# Mutating a nanobody against a putative ABC transport system ATP-binding protein

Target, a putative ABC transport system ATP-binding protein from Actinomycetes (possibly one domain of it): MEFACELLGVRKTYGDRPVLTDFDLRIRKGEFVVLTGASGTGKSTVLNLIGLLDAPDSGQVRILGEQAPRPRTRAANLQRRYRLGYLFQNFALIDNESVAHNLRVALTYAERGTPKRERIAQALARVGMPGAGDRRVFSLSGGEQQRVAVARLLLKPCDIVLADEPTGSLDAENREVILDLLGKLNESGKTIIVATHDDAVAERCSRVEVLCTRRPTGRNQKQ

Starting binder, a 126-residue nanobody: QVQLVESGGGPVEAGGSLRLSCAASGRTFDIRRMAWFRQAPGKEREFLSVLYSKNGATSIADSVKGRFTMSRDPAKITVYLQMNGLKPEDTAVYYCAARLPLSKIPPYEEEGYDDWGQGTQVTVSS

Predicted structure:
């Protein structure tokens, strides 16, 4: 089995606070993995390392069998452009632009072929928003915005989808729709990596990784 | 509400292995996840592993990764904790826990579970 990504002996510290210490994680292509852990335990750090948005202090990160380039390089831009897709809790959409405009950006580096307008319409239909292209993003509900964000992933070239709390602001109905869409992306062969505490997401994944257990405390330490 | 009964504990030599079992009864159909915790004397309960009922997905705490494995039987009413390479610091009471409704409380938090077993003692001698 080939790996989508590997973190090998990774250390990451922010200021004086260690977040990852001798951290190992390997994810095979086509997995659906949930990363869970307390706030500040490195869920977003792991996603940022895989997403080439940050670099480890030491250790190795490999993406699709290749050593990860440093984040601020042309090589990293090419990997993000063609291999990585992102789904953020805050949707990362341009609020004062149309749905179609937000989706057209995802097609910048996509394969040539079917006209962009037609591809956008097809993606919107797949996420349950047919005909929504002319709507402004600020007029959408949170659930509708997240569906647009998923439509963006359907249009963007990527092998690995990175999601940070993708259902965290959604009601139960919209959460199920988003989870069904992520499942379909995974069934199509994409690797899905989700940072969340939500059991509804964990029930849909192939593997759960708990990044940080409750550490022993020194509550009774003499002062 | 479910009833949980742990078994398989006891004394073991360092480097040895044990397999703990947790048998569930009652409203087992409604269980969303099951977990193993342990509590050494004078310490707080420590999360070890979780198994999600719907898809069988599991996770193991970093402190025991590579040595402990969680699994379940085909009937999905019994979960196991296979413990290999046991060390004296693994001496503790081992608890099984279950959560029935969906939760956003992380699986390593004690508050994320509704029902607990009575525990089984594991004692690892040097």
């Amino acid at each position: 089995m080939e790996f989508a990504c590997e973190l090998l002996g990774v250390r990451k510290t922010y200021g004086d606070r260690p977040v990852l210490t001798d951290f190992d994680l390997r994810i095979r292509k086509g997995e659906f993995v949930v990363l869970t852990g307390a706030s500040g335990t490195g869920k977003s750090t792991v996603l940022n390392l895989i997403g080439l948005l940050d670099a480890p202090d030491s250790g190795q990160v490999r993406i699709l069998g290749e050593q990860a380039p440093r984040p601020r390089t042309r090589a990293a831009n090419l990997q993000r452009r063609y291999r990585l897709g992102y789904l953020f809790q805050n949707f990362a959409l341009i609020d004062n632009e149309s749905v179609a405009h937000n989706l057209r950006v995802a097609l910048t580096y996509a394969e040539r072929g079917t006209p962009k307008r037609e591809r956008i319409a097809q993606a919107l239909a797949r996420v349950g928003m047919p005909g929504a292209g002319d709507r402004r993003v600020f007029s959408l509900s949170g659930g509708e915005q997240q569906r647009v964000a998923v439509a963006r992933l359907l249009l963007k070239p990527c092998d690995i989808v990175l999601a940070d709390e993708p259902t965290g602001s959604l009601d139960a109905e919209n959460r199920e729709v988003i989870l069904d869409l992520l499942g379909k992306l995974n069934e199509s062969g994409k690797t899905i990596i989700v940072a969340t505490h939500d059991d509804a997401v964990a029930e849909r994944c192939s593997r759960v990784e708990v990044l940080c257990t409750r550490r022993p405390t020194g509550r009774n330490q003499k002062q | 509400q479910v009833q949980l009964v742990e078994s398989g504990g006891g004394p073991v030599e360092a480097g040895g292995s044990l397999r703990l079992s947790c048998a569930a009864s009652g409203r087992t159909f409604d269980i969303r996840r099951m977990a193993w915790f342990r509590q050494a004397p004078g310490k707080e309960r420590e999360f070890l592993s979780v198994l999600y009922s719907k898809n069988g997905a599991t996770s193991i705490a970093d402190s025991v990764k590579g040595r402990f494995t969680m699994s379940r039987d085909p009937a999905k009413i019994t979960v196991y904790l296979q413990m290999n390479g046991l060390k004296p610091e693994d001496t503790a009471v081992y608890y099984c826990a279950a959560r029935l409704p969906l939760s956003k409380i992380p699986p390593y938090e004690e508050e994320g579970y509704d029902d607990w077993g009575q525990g089984t003692q594991v004692t690892v001698s040097s």

Residues are numbered sequentially along each chain, without an antibody numbering scheme. The target site includes a helix carrying D199, A200, A202, E203 and R204, a strand from R207 to V210, the stretch from T36 to A38, and nearby loops. The binder's CDR1 starts out against the helix, CDR2 spans helix and strand, and CDR3 reaches from the helix to the T36–A38 stretch.

Every structure, gain, loss and tie described here is a computational estimate, not a measurement. Each design mutates the parent sequence, meaning the best binder so far, and is compared with it.

## 1. S103N

Problem: What is the best estimate of whether S103N strengthens, weakens or preserves binding?

Solution: It weakens it, by this estimate. The binder's S103, in CDR3, hydrogen-bonds through its backbone to the target's D199. Asparagine has the same backbone groups, yet the complex cannot be modelled reliably, so the larger side chain may be hard to accommodate. S103 stays.

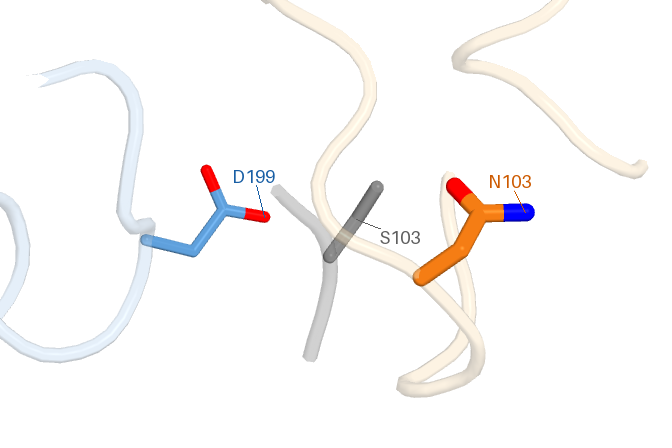
S103N beside target D199, with the old side chain in gray, the new one in orange and the target in blue. The close-ups each come from a single predicted structure, whose polar contacts are dashed; the description keeps to bonds found in a majority of the models.

## 2. S103R

Problem: Quick question: does S103R make the binder bind better?

Solution: No, it is predicted to bind worse. Arginine could in principle pair with the target's acidic D199, but no dependable binding mode emerges. As with asparagine, extra bulk may disturb the close backbone approach, so the mutation is dropped.

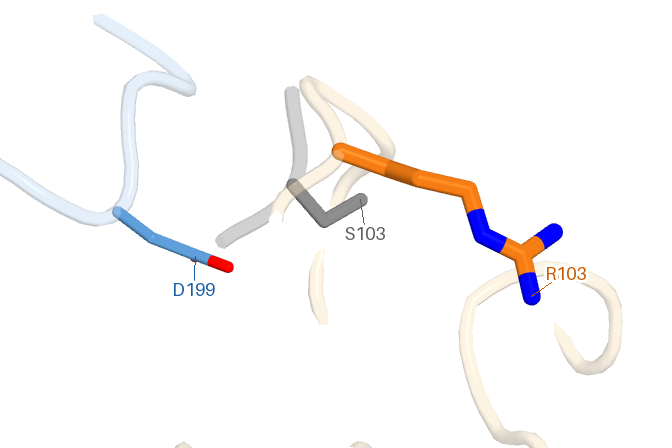
S103R with target D199.

## 3. Y52M and Y108F

Problem: If the binder carried Y52M and Y108F, would its binding get stronger?

Solution: No, it is expected to weaken instead. In CDR2, the binder's Y52 rests on target D199, A202 and V208, and methionine loses V208. In CDR3, F108 keeps tyrosine's contacts with target G37, A38 and V210 and adds T213, but without a hydroxyl it loses the hydrogen bond to the A38 backbone. Binder L102 also leaves target A200. Either mutation could be responsible, and neither is kept.

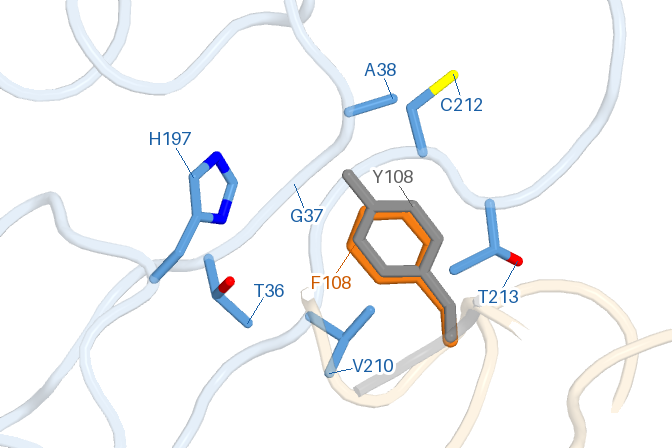
Y108F amid target residues including G37, A38, V210 and T213.

## 4. P101R

Problem: I need a binder at least as good as the parent sequence. Does P101R clear that bar?

Solution: Yes, and it is predicted to surpass it. This CDR3 position only grazes the target's D199, whether proline or arginine, so direct contacts do not explain the gain. A change in loop flexibility or longer-range attraction to the acidic helix is possible. P101R joins the parent sequence.

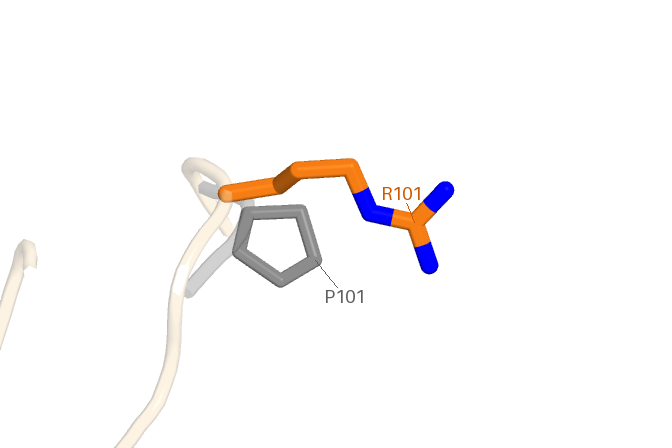
P101R, with no target residue near enough to be drawn.

## 5. Y52H

Problem: Does Y52H sacrifice binding strength?

Solution: Yes, a great deal of predicted strength is sacrificed. In the current parent sequence, Y52 lies against the target's A202 and V208. With histidine, the binder's placement becomes uncertain. The smaller, more polar ring probably covers this nonpolar patch poorly, and tyrosine is retained.

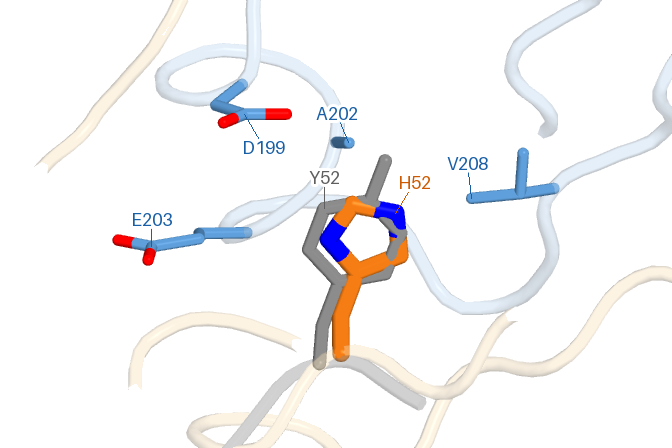
Y52H near target D199, A202, E203 and V208.

## 6. K104P

Problem: Is K104P estimated to strengthen, weaken or preserve binding?

Solution: It weakens it sharply, by this estimate. The binder's K104, in CDR3, leans on target D198 while lying near the similarly charged R175. Proline removes that possible repulsion, but the model no longer settles on a trustworthy complex. Losing lysine's reach may matter, as may constraining the backbone next to S103. K104 stays.

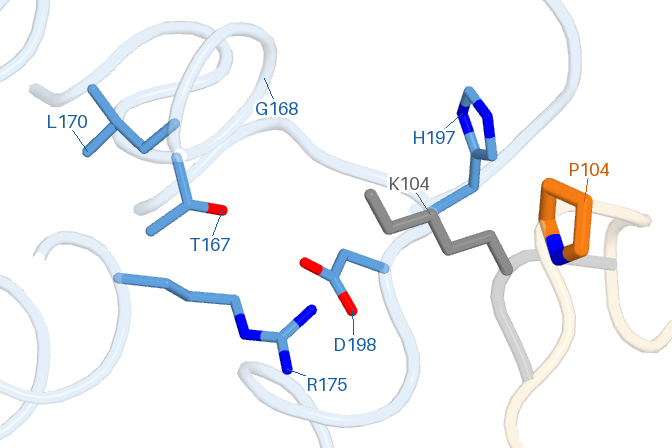
K104P with target residues including R175, H197 and D198.

## 7. R33Y

Problem: Does R33Y make the binder bind the target better?

Solution: No, predicted binding is far worse. The binder's R33, in CDR1, sits against target D199 and forms a salt bridge with it. Tyrosine cannot supply the positive charge, and the variant has no convincing docked arrangement. The charge pair looks like an anchor, and R33 remains.

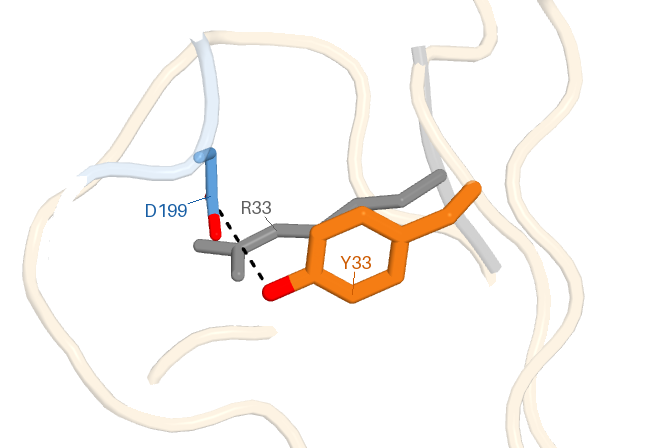
R33Y beside target D199.

## 8. A57S

Problem: If the binder carried A57S, would binding get stronger?

Solution: No, it is expected to stay about the same. The binder's A57, in CDR2, just brushes target S206 and V208. Serine meets R207 and V208 and hydrogen-bonds to the V208 backbone, while binder P106 and P107 gain contact with target A38 and V210, respectively.

However, binder R33 fits less closely against target D199, and binder N55 loses its hydrogen bond to the target's E203 backbone. Gains and losses may cancel. The parent sequence keeps alanine.

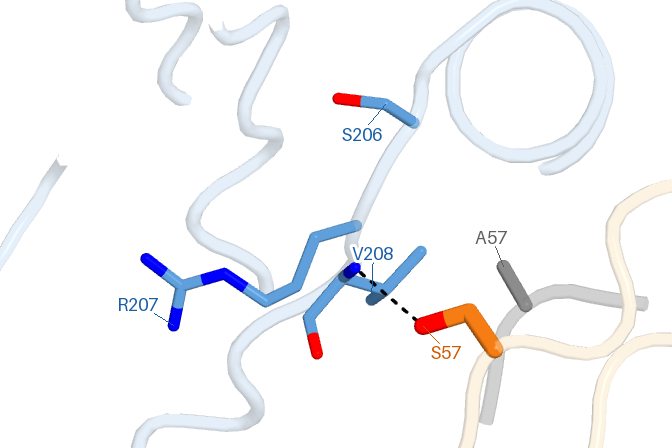
A57S alongside target S206, R207 and V208.

## 9. S59E

Problem: Does the S59E variant at least match the parent sequence?

Solution: No, it is predicted to fall far short. The binder's S59, in CDR2, nestles against target V208 and hydrogen-bonds to the backbone of V208 and V210. With glutamate, no reliable complex is found. A longer, negative side chain probably fits badly so close to the strand, which also carries the acidic E209. Serine stays.

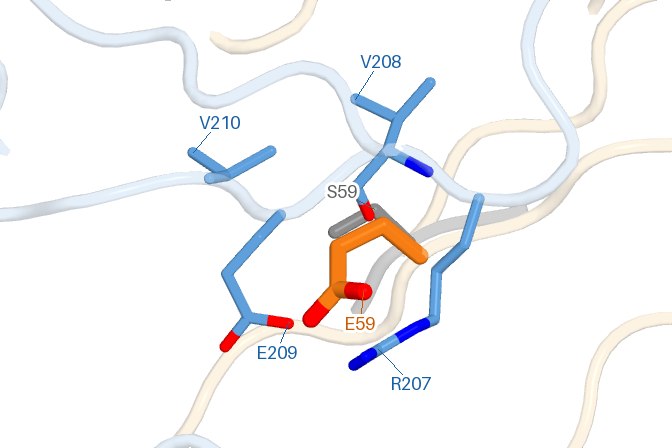
S59E at the target strand from R207 to V210.

## 10. L102V

Problem: Does L102V sacrifice binding strength?

Solution: Yes, modelled strength is lost. Both leucine and valine at this CDR3 position touch the target's D199 and A200, so the contact partners do not explain the drop. The shorter valine may cover the helix less snugly. L102 is retained.

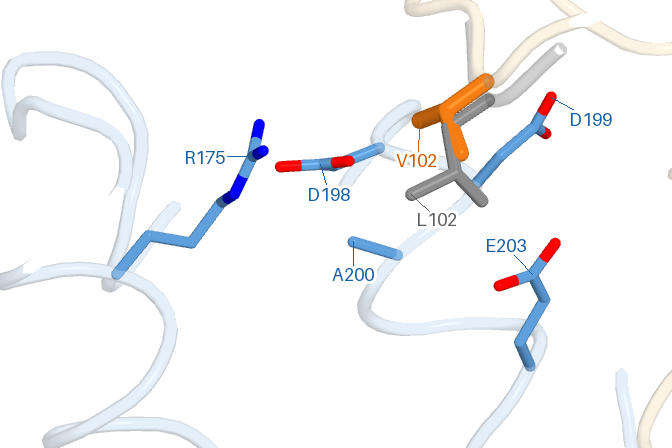
L102V near target D199, A200 and their neighbours.

## 11. K104D

Problem: What is the best estimate of how K104D affects binding?

Solution: It weakens it, by this estimate. Aspartate might seem a better neighbour for the target's R175, but it forms no salt bridge there, loses lysine's contact with target D198 and only skims H197. Together with the proline result, this suggests that lysine's fit outweighs any repulsion from R175. The parent sequence is unchanged.

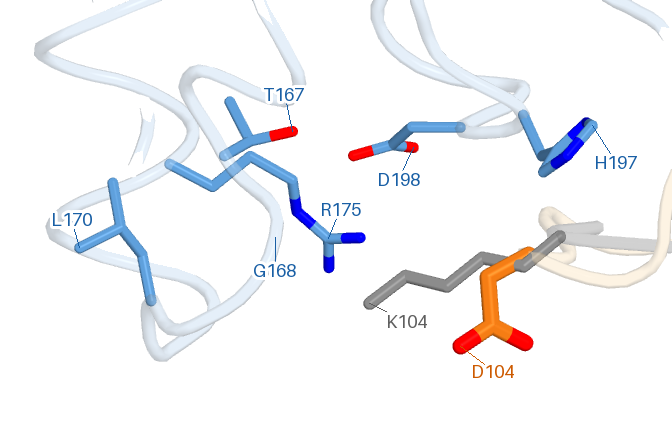
K104D with target residues including R175, H197 and D198.

## 12. N55K and A57V

Problem: Quick question: do N55K and A57V together improve binding?

Solution: Yes, predicted binding goes up. In CDR2, the binder's N55 hydrogen-bonds to the backbone of target A202, E203 and C205. Lysine instead lies along R204 and bonds to its backbone, despite their like charges. V57 turns alanine's glancing contact into packing against target S206, R207 and V208, although binder Y108 loses some contact with target A38.

Fuller coverage of the strand may help, but the credit cannot be divided between the mutations. Both enter the parent sequence.

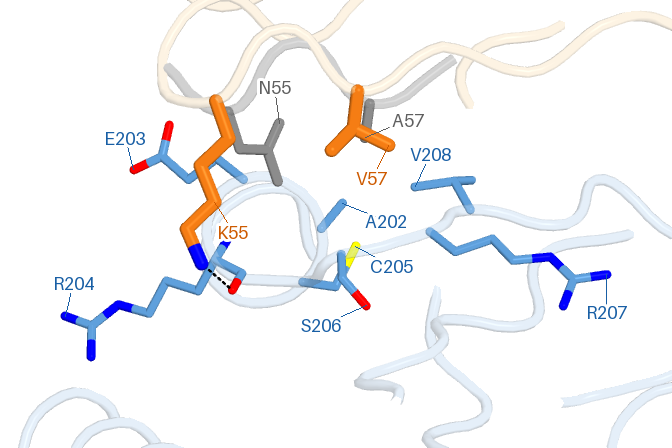
N55K and A57V along target residues A202 to V208.

## 13. V57M

Problem: If the binder carried V57M, would binding get stronger?

Solution: No, it is predicted to weaken instead. Methionine still touches the target's R207 and V208 but gives up S206, and binder Y108 regains its packing against target A38. The long, flexible side chain may suit this spot less well than compact valine, which stays.

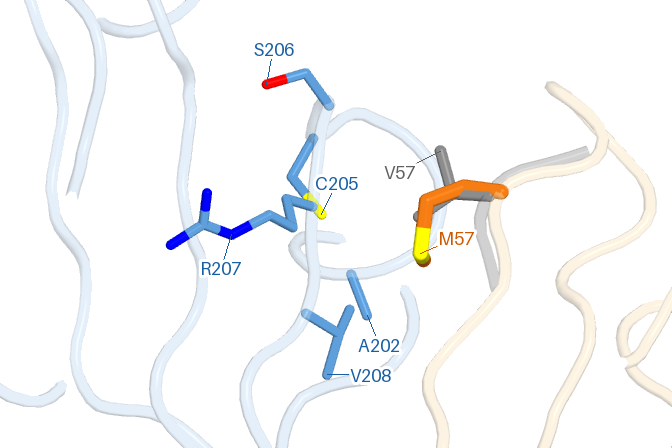
V57M near target S206, R207 and V208.

## 14. Y52I and S103Y

Problem: Is a binder with Y52I and S103Y at least as good as the parent sequence?

Solution: No, it falls well short in the prediction. Y52I removes the ring covering target A202 and V208, while S103Y adds bulk where the binder's backbone meets target D199. The resulting complex is too uncertain to interpret. Other replacements at each position have also fared poorly, so neither mutation can be singled out. Both are dropped.

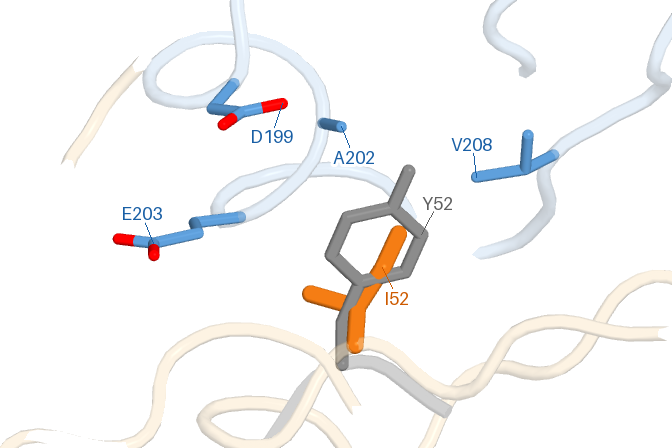
Y52I near target D199, A202, E203 and V208.

## 15. I105V

Problem: Does I105V sacrifice binding strength?

Solution: No, predicted strength is roughly preserved. Isoleucine and valine at this CDR3 position both make only marginal contact with the target's H197, so trimming a methyl group probably changes little. With no gain, I105 remains.

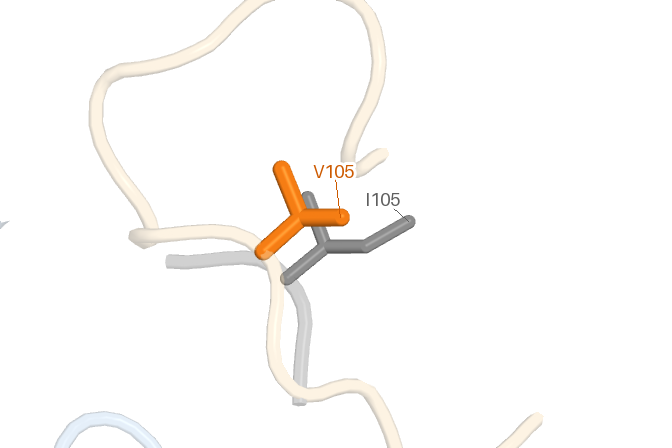
I105V, with no target residue within drawing range.

## 16. V57F

Problem: By the best estimate, does V57F strengthen, weaken or preserve binding?

Solution: It weakens it greatly, by this estimate. Valine touches target S206, R207 and V208, whereas phenylalanine sits on C205 and S206, away from the strand. Binder K54 is no longer close to the like-charged target R204, but that evidently does not compensate. As with methionine, the side chain appears too large, and V57 stays.

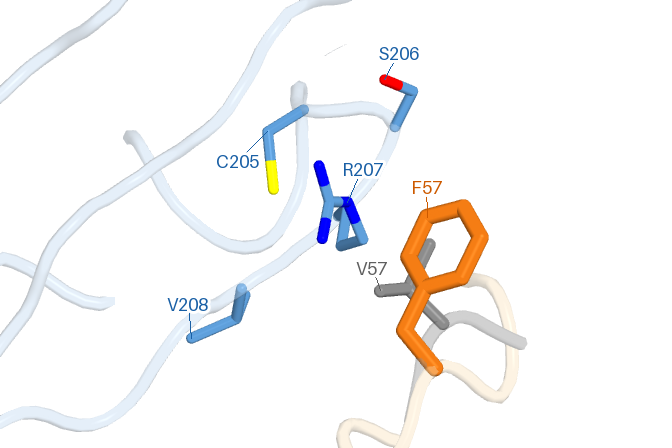
V57F beside target C205, S206, R207 and V208.

## 17. P107I

Problem: Does P107I make the binder bind the target better?

Solution: Yes, computed binding goes up. The binder's P107, in CDR3, touches target T36. Isoleucine keeps that contact and reaches the hydrophobic V210. Binder Y52 also gains a hydrogen bond to target D199 and contact with D199 and E203, while binder V57 loses target V208. The added nonpolar contact and the adjustment around Y52 may both contribute. P107I is carried forward.

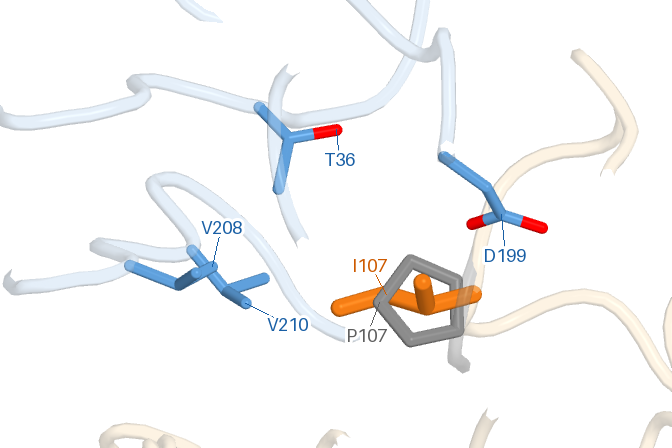
P107I with target T36, D199, V208 and V210.

## The best design

Design 17 is the best overall, combining N55K, A57V, P101R and P107I. It is predicted to bind far better than the starting nanobody, and its interface is modelled with confidence.

Final sequence: QVQLVESGGGPVEAGGSLRLSCAASGRTFDIRRMAWFRQAPGKEREFLSVLYSKKGVTSIADSVKGRFTMSRDPAKITVYLQMNGLKPEDTAVYYCAARLRLSKIPIYEEEGYDDWGQGTQVTVSS

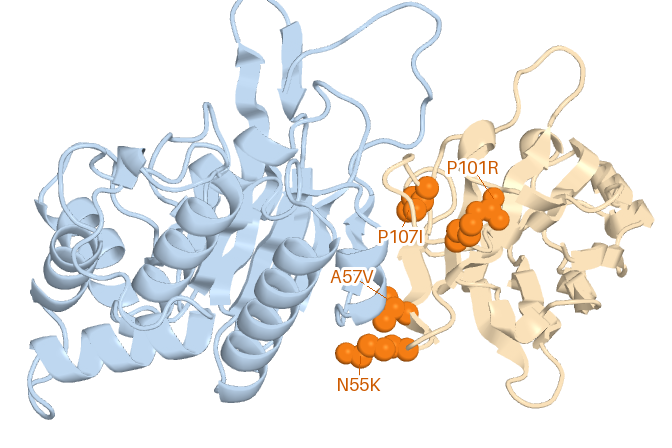
The final complex, with the target in pale blue, the binder in pale orange and the mutated side chains as orange spheres.

## What this target wants from a binder

At the target's helix, the predictions favor positive charge and a close fit. Binder R33 pairs with target D199, and binder R32, never varied, pairs with E203. They also favor tyrosine at binder position 52, leucine at 102 and a small serine at 103, whose backbone bonds to D199. Lysine is preferred at 104, where the final model shows it touching target D198 and bonding to the backbone of T167 and G168. Arginine is favored at 101, for reasons the contacts leave open.

Along the target's strand, the predictions favor compact binder side chains: serine at 59 and valine at 57, the latter introduced together with K55. Binder K65, also never varied, pairs with target E209. Isoleucine at binder position 107 bridges target T36 and V210, and binder Y108 bonds to the target backbone at G37 and A38, though its importance is not tested alone.

The predictions disfavor bulk at binder positions 57 and 103, glutamate at 59, shortening L102, and replacing R33 or Y52. They also disfavor swapping K104 for proline or aspartate, even though it sits near a like charge.